Researcher: What surface of the target does this nanobody cover?

Modeller: A patch of strand, together with neighbouring helices and loops, on a glutaredoxin domain-containing protein from Chytridiomycota incertae sedis. Nothing here is measured: every structure and every effect on binding is a model's prediction.

Researcher: The target sequence is: MASAEVQKIVKDLINSNKVVVFSKSYCPYCKATKQLLTSLKIQFALLELDQVSNGSSIQDYIEELTGQRTVPNTFINGKSIGGNDKLQALNSSGQLTKLLQD

The starting nanobody is: QVQLQESGGGLVQAGGSLRLSCAASERTSSIYNMGWFRQGPGKEREFAAAISLRYGLLYYADSVKGRFTISRDNDKNTVYLQMNSLKPDDTAVYYCAAGENPRVVNPTSQSDMDYWGQGTQVTVSS

Folding the sequences together gives this model.
């Protein structure tokens, strides 16, 4: 069960930023997600779970919220889009641009 | 303009501990991130530890994880770096840094920081 502190951190992040990427700095799929967003000039908040002291607890809570433990996990408008494959597919279909225009 | 004042450096034997502090001047500007970078002899300045003041998130370089702890006092203008189990490789000038950009959540790069202290020397003898 995630602590109140961890829940507050995650909720504050995903509600204060239009795009949030939960990532690990060494993960190739995370790098691909970051590269896509950067190439599209989309601003995003980034949390590298391997670099933050309570990263495993945060990852546990994100899994509880979304059913996905793996990284990357991208949130847009407070809702999980999922991993790199899903983000790439949203971009290819043009749906990513529409979602960000909300 | 924000001014940063480091203190607490010195000479310590390997295995020892030191606590650094960094006080930011009272300014109308908002500081969202504070951290510590270090520059060892003949090396480039590298990230050591940081805190996102907005979210309370703590970041550490791999080389210091489990040994260093960054914290803040209840006043958001002072941060501390508790350094335990010090090694000769930790010998460096430690610089306090602060960032004003609220969009930076992961403040682990020098480019994320807008203000820098003058540094305090930490020397770890074997």
């Amino acid at each position: 069960m995630a602590s109140a502190e961890v829940q507050k951190i995650v909720k504050d992040l995903i509600n204060s930023n239009k795009v949030v990427v939960f990532s690990k700095s060494y993960c190739p799929y995370c790098k691909a997600t970051k590269q896509l967003l950067t190439s599209l000039k989309i601003q995003f908040a980034l949390l590298e779970l391997d670099q933050v002291s309570n990263g495993s607890s945060i990852q546990d809570y994100i899994e509880e919220l979304t059913g996905q433990r793996t990284v990357p996990n991208t949130f847009i408008n407070g809702k999980s889009i999922g991993g790199n494959d899903k983000l790439q597919a949203l971009n290819s279909s043009g749906q990513l641009t529409k979602l960000l225009q909300d | 303009q924000v001014q940063l004042q480091e203190s607490g450096g010195g000479l310590v034997q390997a295995g020892g501990s030191l606590r650094l502090s960094c006080a930011a001047s009272e300014r109308t500007s908002s500081i969202y991130n504070m951290g510590w970078f270090r520059q060892g002899p003949g090396k480039e300045r590298e990230f050591a530890a940081a805190i996102s003041l907005r979210y309370g998130l703590l970041y550490y370089a791999d080389s210091v994880k489990g040994r260093f702890t960054i914290s803040r006092d209840n006043d958001k203008n002072t941060v501390y770096l508790q350094m335990n189990s010090l090694k000769p490789d930790d010998t460096a000038v430690y610089y306090c840094a602060a960032g004003e950009n609220p969009r930076v959540v992961n403040p682990t790069s020098q480019s994320d920081m807008d203000y820098w202290g003058q540094g305090t020397q930490v020397t770890v003898s074997s």

Numbering runs sequentially along each chain, with no antibody scheme. Each trial mutates the best binder so far, the parent. How would R54K change the interaction with the target?

Modeller: It likely wouldn't change it, so the parent stays. In CDR2, arginine and lysine alike only graze the target's S16, and the swap preserves the positive charge.

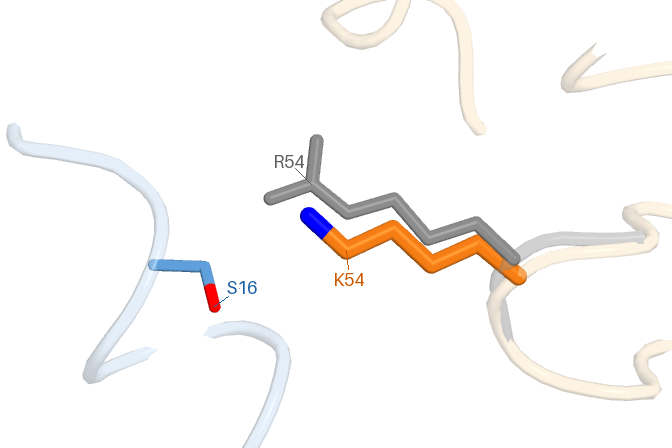
R54K beside target S16, with the old side chain in gray, the new one in orange and the target in blue. Each close-up shows one of several predicted models, with close polar atoms joined by dashes; the description keeps to bonds found in a majority of the models.

Researcher: How does R103Y/N106V change affinity?

Modeller: It probably lowers it. In the parent's CDR3, R103 rests against the target's Q43 and N106 against its E48. The variant cannot be placed reliably, so its contacts are unknown, and this pair alone cannot show which mutation is responsible.

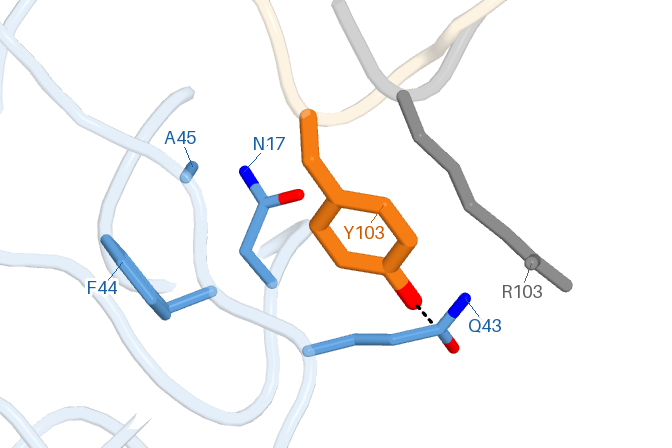
R103Y with target N17, Q43, F44 and A45.

Researcher: Is N101D/N106V affinity-enhancing, affinity-reducing or neutral?

Modeller: Affinity-reducing, by prediction, with no dependable binding geometry. The binder's N101 has no lasting contact with the target, whereas N106 meets target E48. Suspicion falls on N106V, which this trial shares with the previous one.

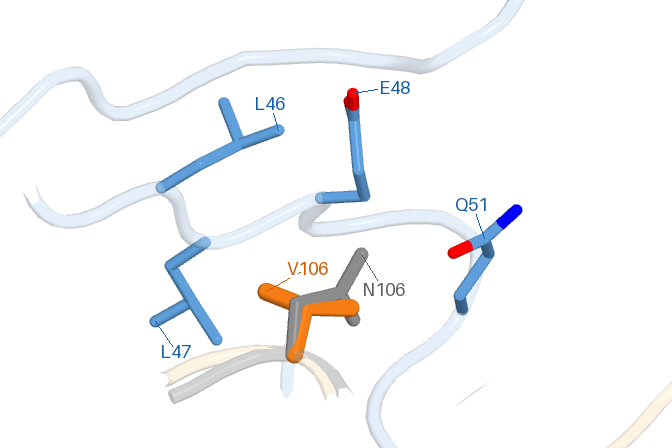
N106V laid onto the parent's pose, with target L46, L47, E48 and Q51.

Researcher: Any binding benefit from N106V alone?

Modeller: None. It's a predicted liability by itself. Asparagine offers a small polar amide beside the target's E48, while valine is branched close to the backbone and has no side-chain hydrogen bonding. That mismatch is an inference, since the variant's position is uncertain.

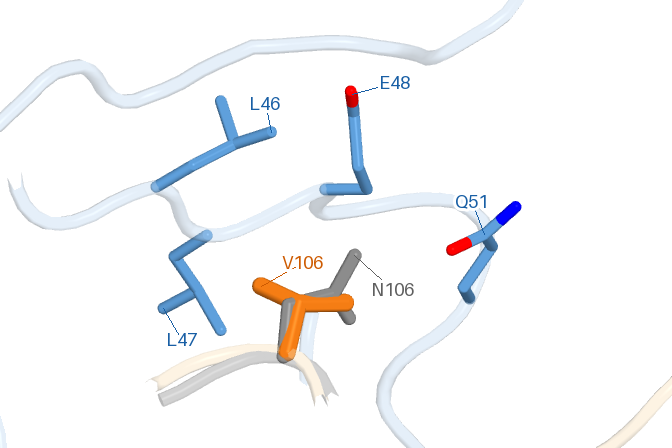
N106V overlaid on the parent's pose, near target L46, L47, E48 and Q51.

Researcher: Which binds more tightly, R103V/N106I or the parent?

Modeller: The parent is expected to. Polar side chains facing the target's Q43 and E48 both become hydrocarbons, and no clear pose emerges. Isoleucine may share valine's problem at 106, though R103V could contribute.

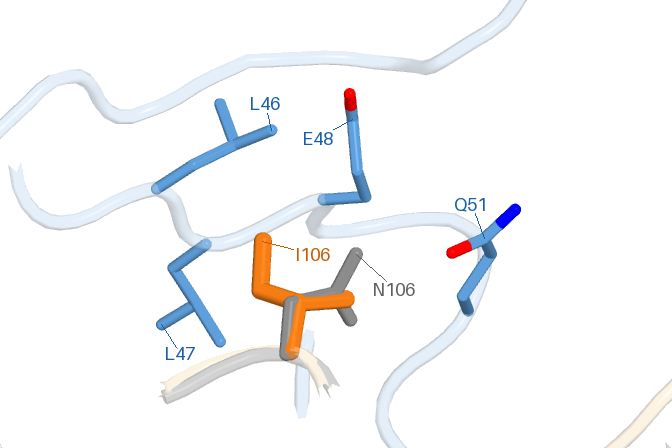
N106I laid onto the parent's pose, with target L46, L47, E48 and Q51.

Researcher: How would Y55I/L57Y/L58Q/Y59R change the interaction?

Modeller: It would weaken it, the model predicts. In the parent, Y55 lies against target D12 and L13 and hydrogen-bonds to N17. Binder L57 covers target I9 and V52, L58 makes a backbone-to-backbone hydrogen bond with target S53, and Y59 meets target L47, Q51 and V52. Rewriting this stretch plausibly spoils a largely hydrophobic fit, but the new contacts are unresolved and no one mutation can be blamed.

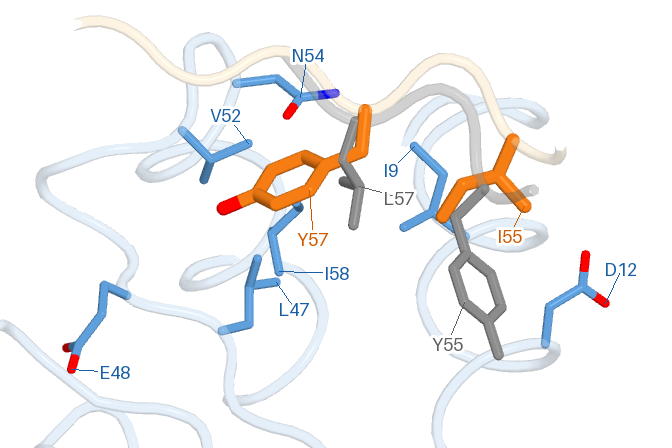
Y55I and L57Y laid onto the parent's pose, with target residues including I9, D12, L47 and V52.

Researcher: What does R103L/V105N do to affinity?

Modeller: It probably leaves it unchanged, and the parent is kept. R103 originally touches the target's Q43, and V105 its L13. The variant has no trustworthy pose, so contacts don't explain why it holds level.

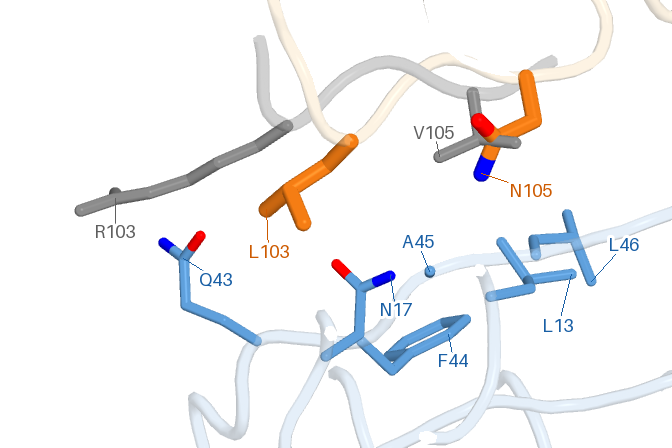
R103L and V105N with target L13, N17 and Q43 through L46.

Researcher: How would you classify N101D/V105L/N106V/Q110E?

Modeller: As affinity-reducing in the model. The parent's N101 and Q110 make no steady contact, while V105 and N106 meet target L13 and E48. The variant's placement is unclear. It carries N106V, which is unfavorable alone, so the effects of the other mutations can't be read.

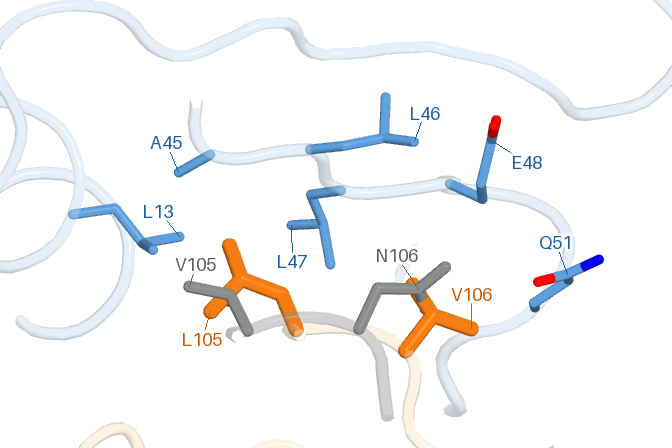
V105L and N106V with target L13, A45 through E48, and Q51.

Researcher: Any benefit from Y32N/R103Y/N106V/Q110E?

Modeller: None, as binding is predicted to suffer. Y32, in CDR1, has no regular target partner, and neither does Q110. The contacting positions are again 103 and 106, opposite target Q43 and E48. The added mutations fail to rescue R103Y/N106V or give it a settled pose.

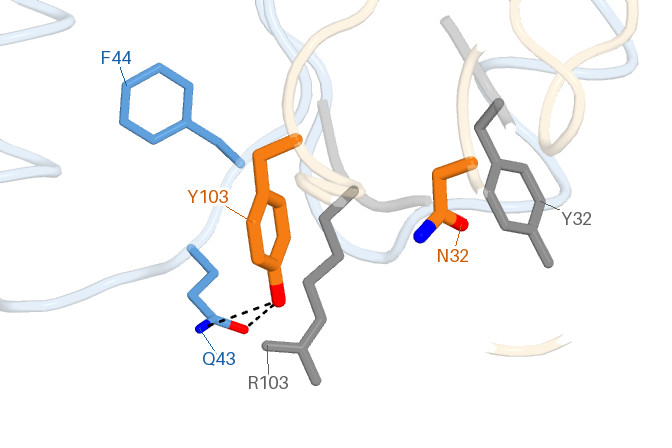
R103Y and Y32N with target Q43 and F44.

Researcher: Compare N106L with the parent: which binds more tightly?

Modeller: The parent does, by prediction. Leucine resembles asparagine in shape and branches farther from the backbone than valine, yet it too leaves the complex poorly defined. This suggests that the site beside target E48 needs the polar amide, and that early branching is not the whole problem.

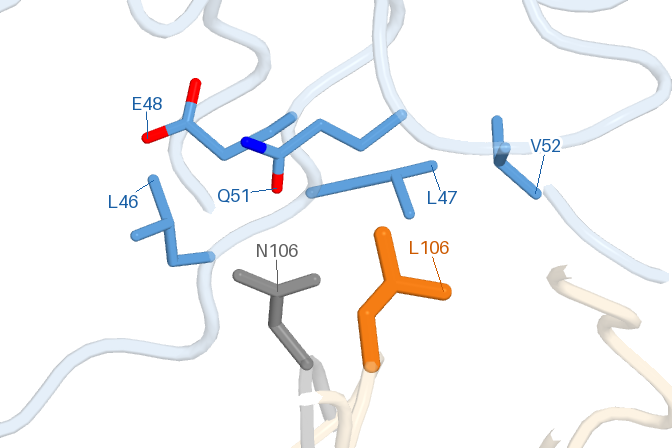
N106L with target L46, L47, E48, Q51 and V52.

Researcher: How would N33S/V104N/N106V/S109E change the interaction?

Modeller: It would be expected to weaken it. Of these binder residues, only N106 consistently touches the target, at E48. The new contacts can't be assigned. N106V could account for the loss, leaving the others unjudged.

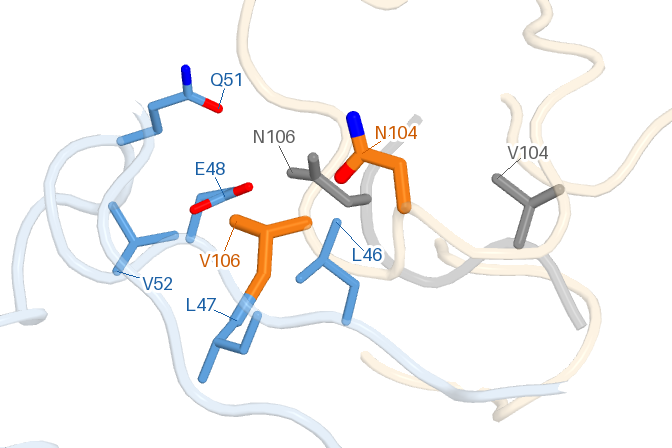
N106V and V104N with target L46, L47, E48, Q51 and V52.

Researcher: How does R54W/Y55R/Y59N/T108S change affinity?

Modeller: It probably lowers it. R54 and T108 only brush target S16 and Q51, but the tyrosines are well seated, Y55 on target D12 and L13, and Y59 on target L47, Q51 and V52. Losing both rings is a plausible cause, although there is no reliable pose to confirm it.

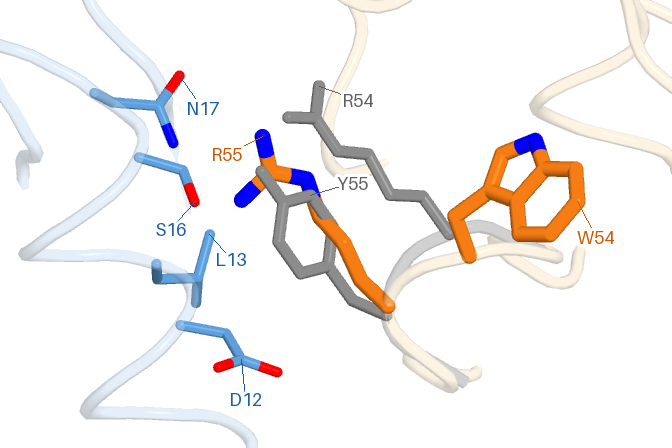
Y55R and R54W laid onto the parent's pose, with target D12, L13, S16 and N17.

Researcher: Is Y55F enhancing, reducing or neutral?

Modeller: It is predicted to reduce affinity. Phenylalanine keeps the ring that lies on target D12 and L13 but lacks the hydroxyl. The variant's geometry is uncertain, yet so small a change points to the hydrogen bond with target N17 as important.

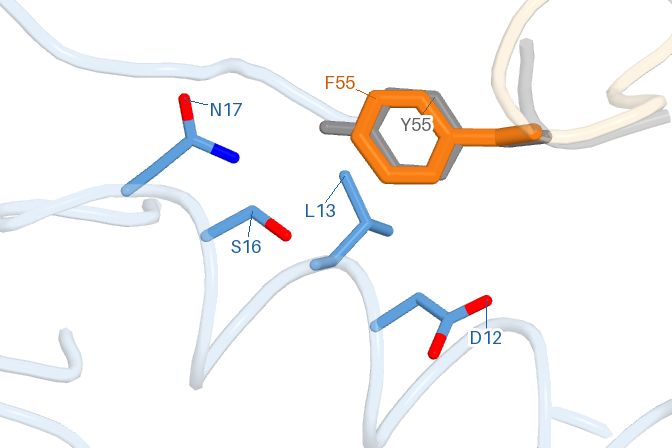
Y55F with target D12, L13, S16 and N17.

Researcher: Any binding benefit from Y55N?

Modeller: No, it's a computed liability, again without a firm pose. Asparagine can hydrogen-bond, but is probably too short to reach target N17 and cover L13 as tyrosine does. Together with Y55F, this suggests the site wants both ring and hydroxyl.

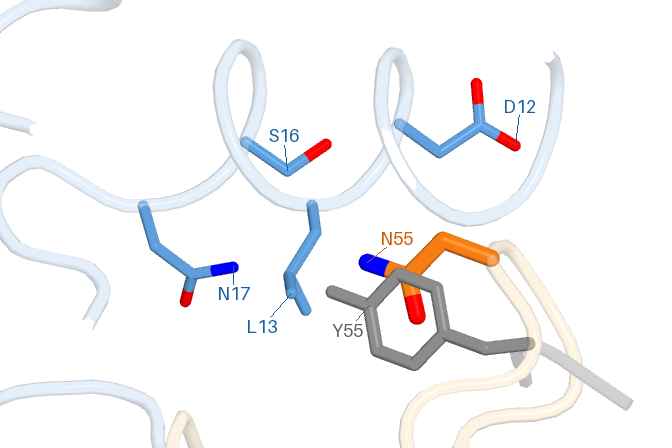
Y55N with target D12, L13, S16 and N17.

Researcher: Which binds more tightly, V105L or the parent?

Modeller: The V105L variant is predicted to, and it becomes the parent. Valine reaches only the target's L13. The longer leucine keeps that helix contact and extends to A45, L46 and L47 on the strand, while binder N106 also gains contact with target L47. Leucine seems to fill the hydrophobic space between helix and strand better. Its earlier appearance alongside N106V and other mutations concealed this benefit.

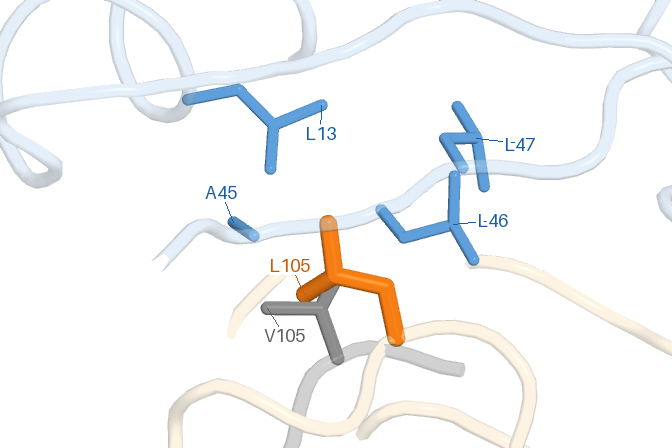
V105L with target L13, A45, L46 and L47.

Researcher: How would N106V/Q110E change the interaction now?

Modeller: It would weaken it greatly, according to the model. In this parent, N106 nestles against target L47 and E48 and hydrogen-bonds to the E48 backbone and to Q51. A valine side chain cannot make such bonds, and the variant finds no convincing pose. Binder Q110 has no stable contact, so N106V is the likelier cause, though Q110E isn't tested alone.

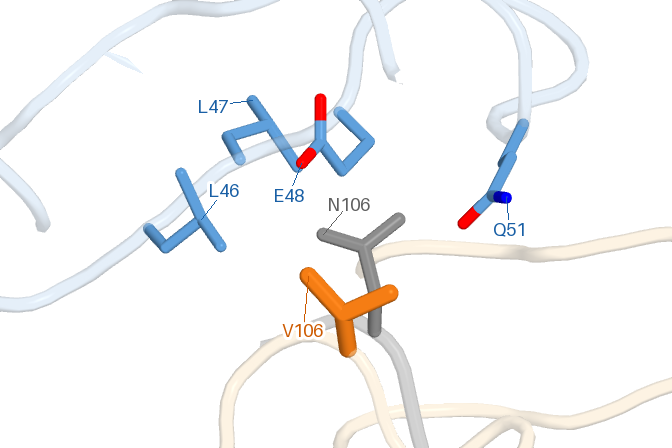
N106V with target L46, L47, E48 and Q51.

Researcher: How does L58H/Y59L change affinity?

Modeller: It probably lowers it. H58 retains the backbone-to-backbone bond with target S53, but a further hydrogen bond from the binder's backbone to that serine disappears. L59 still touches target Q51 and V52, perhaps less fully than the broad tyrosine ring. Either mutation could be responsible, and neither is kept.

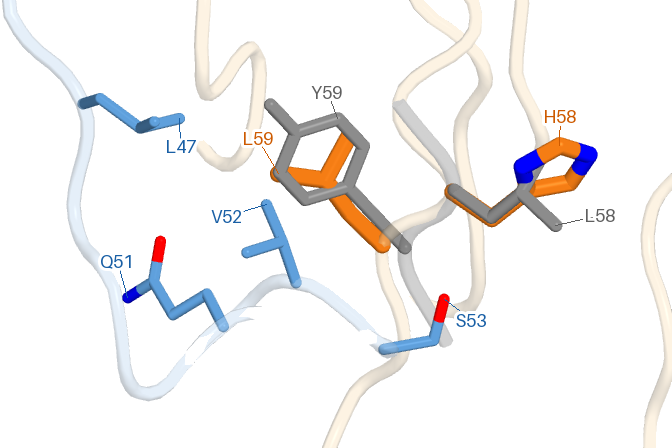
Y59L and L58H with target L47, Q51, V52 and S53.

Researcher: How would you classify R103Y/T108I?

Modeller: As affinity-enhancing in the prediction, so both join V105L in the parent. Y103 gives up arginine's hydrogen bond to target Q43, but still lies against that residue and reaches A45. I108 settles onto target Q51, which threonine only skims. Elsewhere, binder L57 loses a contact with target L47. Added nonpolar packing may outweigh these losses, but the credit can't be divided between the mutations.

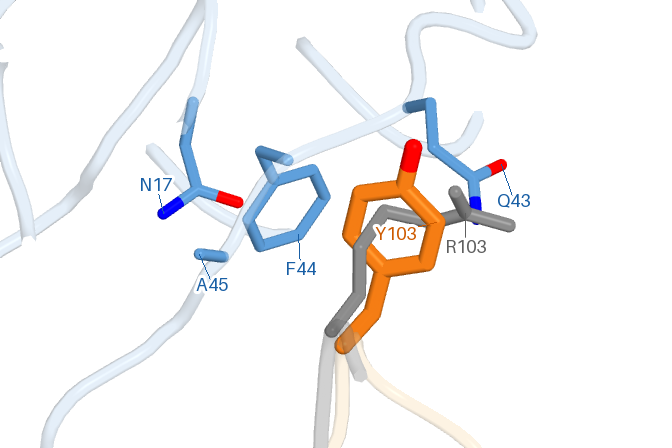
R103Y with target N17, Q43, F44 and A45.

Researcher: Any binding benefit from Y32H/N33S/E100L/D112Q?

Modeller: Yes, a predicted benefit, and all four are carried forward. None of these positions steadily touches the target before or after, so direct contacts don't explain it. Binder L57 does regain target L47. The mutations might adjust the loops, or removing two negative charges might suit a surface bearing target D12 and E48, but both ideas are conjecture.

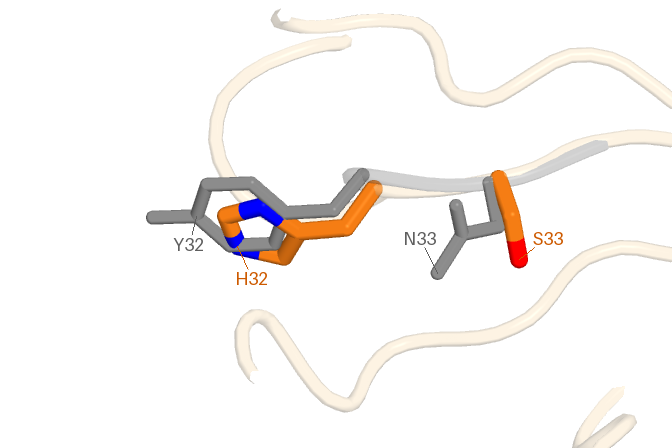
Y32H and N33S, with no target residue close enough to be drawn.

Researcher: Which design is best overall?

Modeller: The one carrying Y32H/N33S/E100L/R103Y/V105L/T108I/D112Q. It is predicted to bind far better than the start, with moderate confidence in the modelled interface.

Its sequence is: QVQLQESGGGLVQAGGSLRLSCAASERTSSIHSMGWFRQGPGKEREFAAAISLRYGLLYYADSVKGRFTISRDNDKNTVYLQMNSLKPDDTAVYYCAAGLNPYVLNPISQSQMDYWGQGTQVTVSS

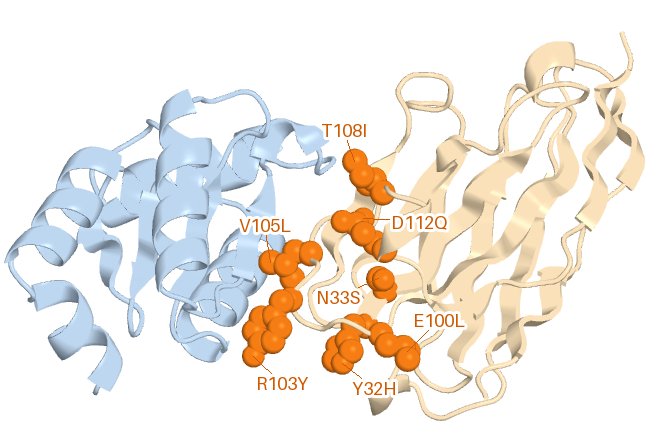
The whole final complex, with the target in pale blue, the binder in pale orange and side chains that differ from the start as orange spheres.

Researcher: What does this target want from a binder?

Modeller: The predictions favor hydrophobic packing held in place by specific hydrogen bonds. In CDR2, that means tyrosine at 55, with its ring on target D12 and L13 and a hydrogen bond to N17. Binder L57 covers target I9, L47 and V52, the backbone at 58 pairs with target S53, and Y59 lies on target Q51 and V52, although these three positions are never varied singly. The binder's framework Y60 also rests on target S53.

In CDR3, they favor leucine at 105 to span target L13 and the A45 to L47 strand, and asparagine at 106 to bond with the target's E48 backbone and Q51. Tyrosine at 103 and isoleucine at 108 are favored as a pair, against target Q43 and Q51. The mutations outside the contact surface are supported only as a group.

The predictions argue against putting an aliphatic side chain at 106, removing either the ring or the hydroxyl at 55, and replacing several of CDR2's contacting residues at once.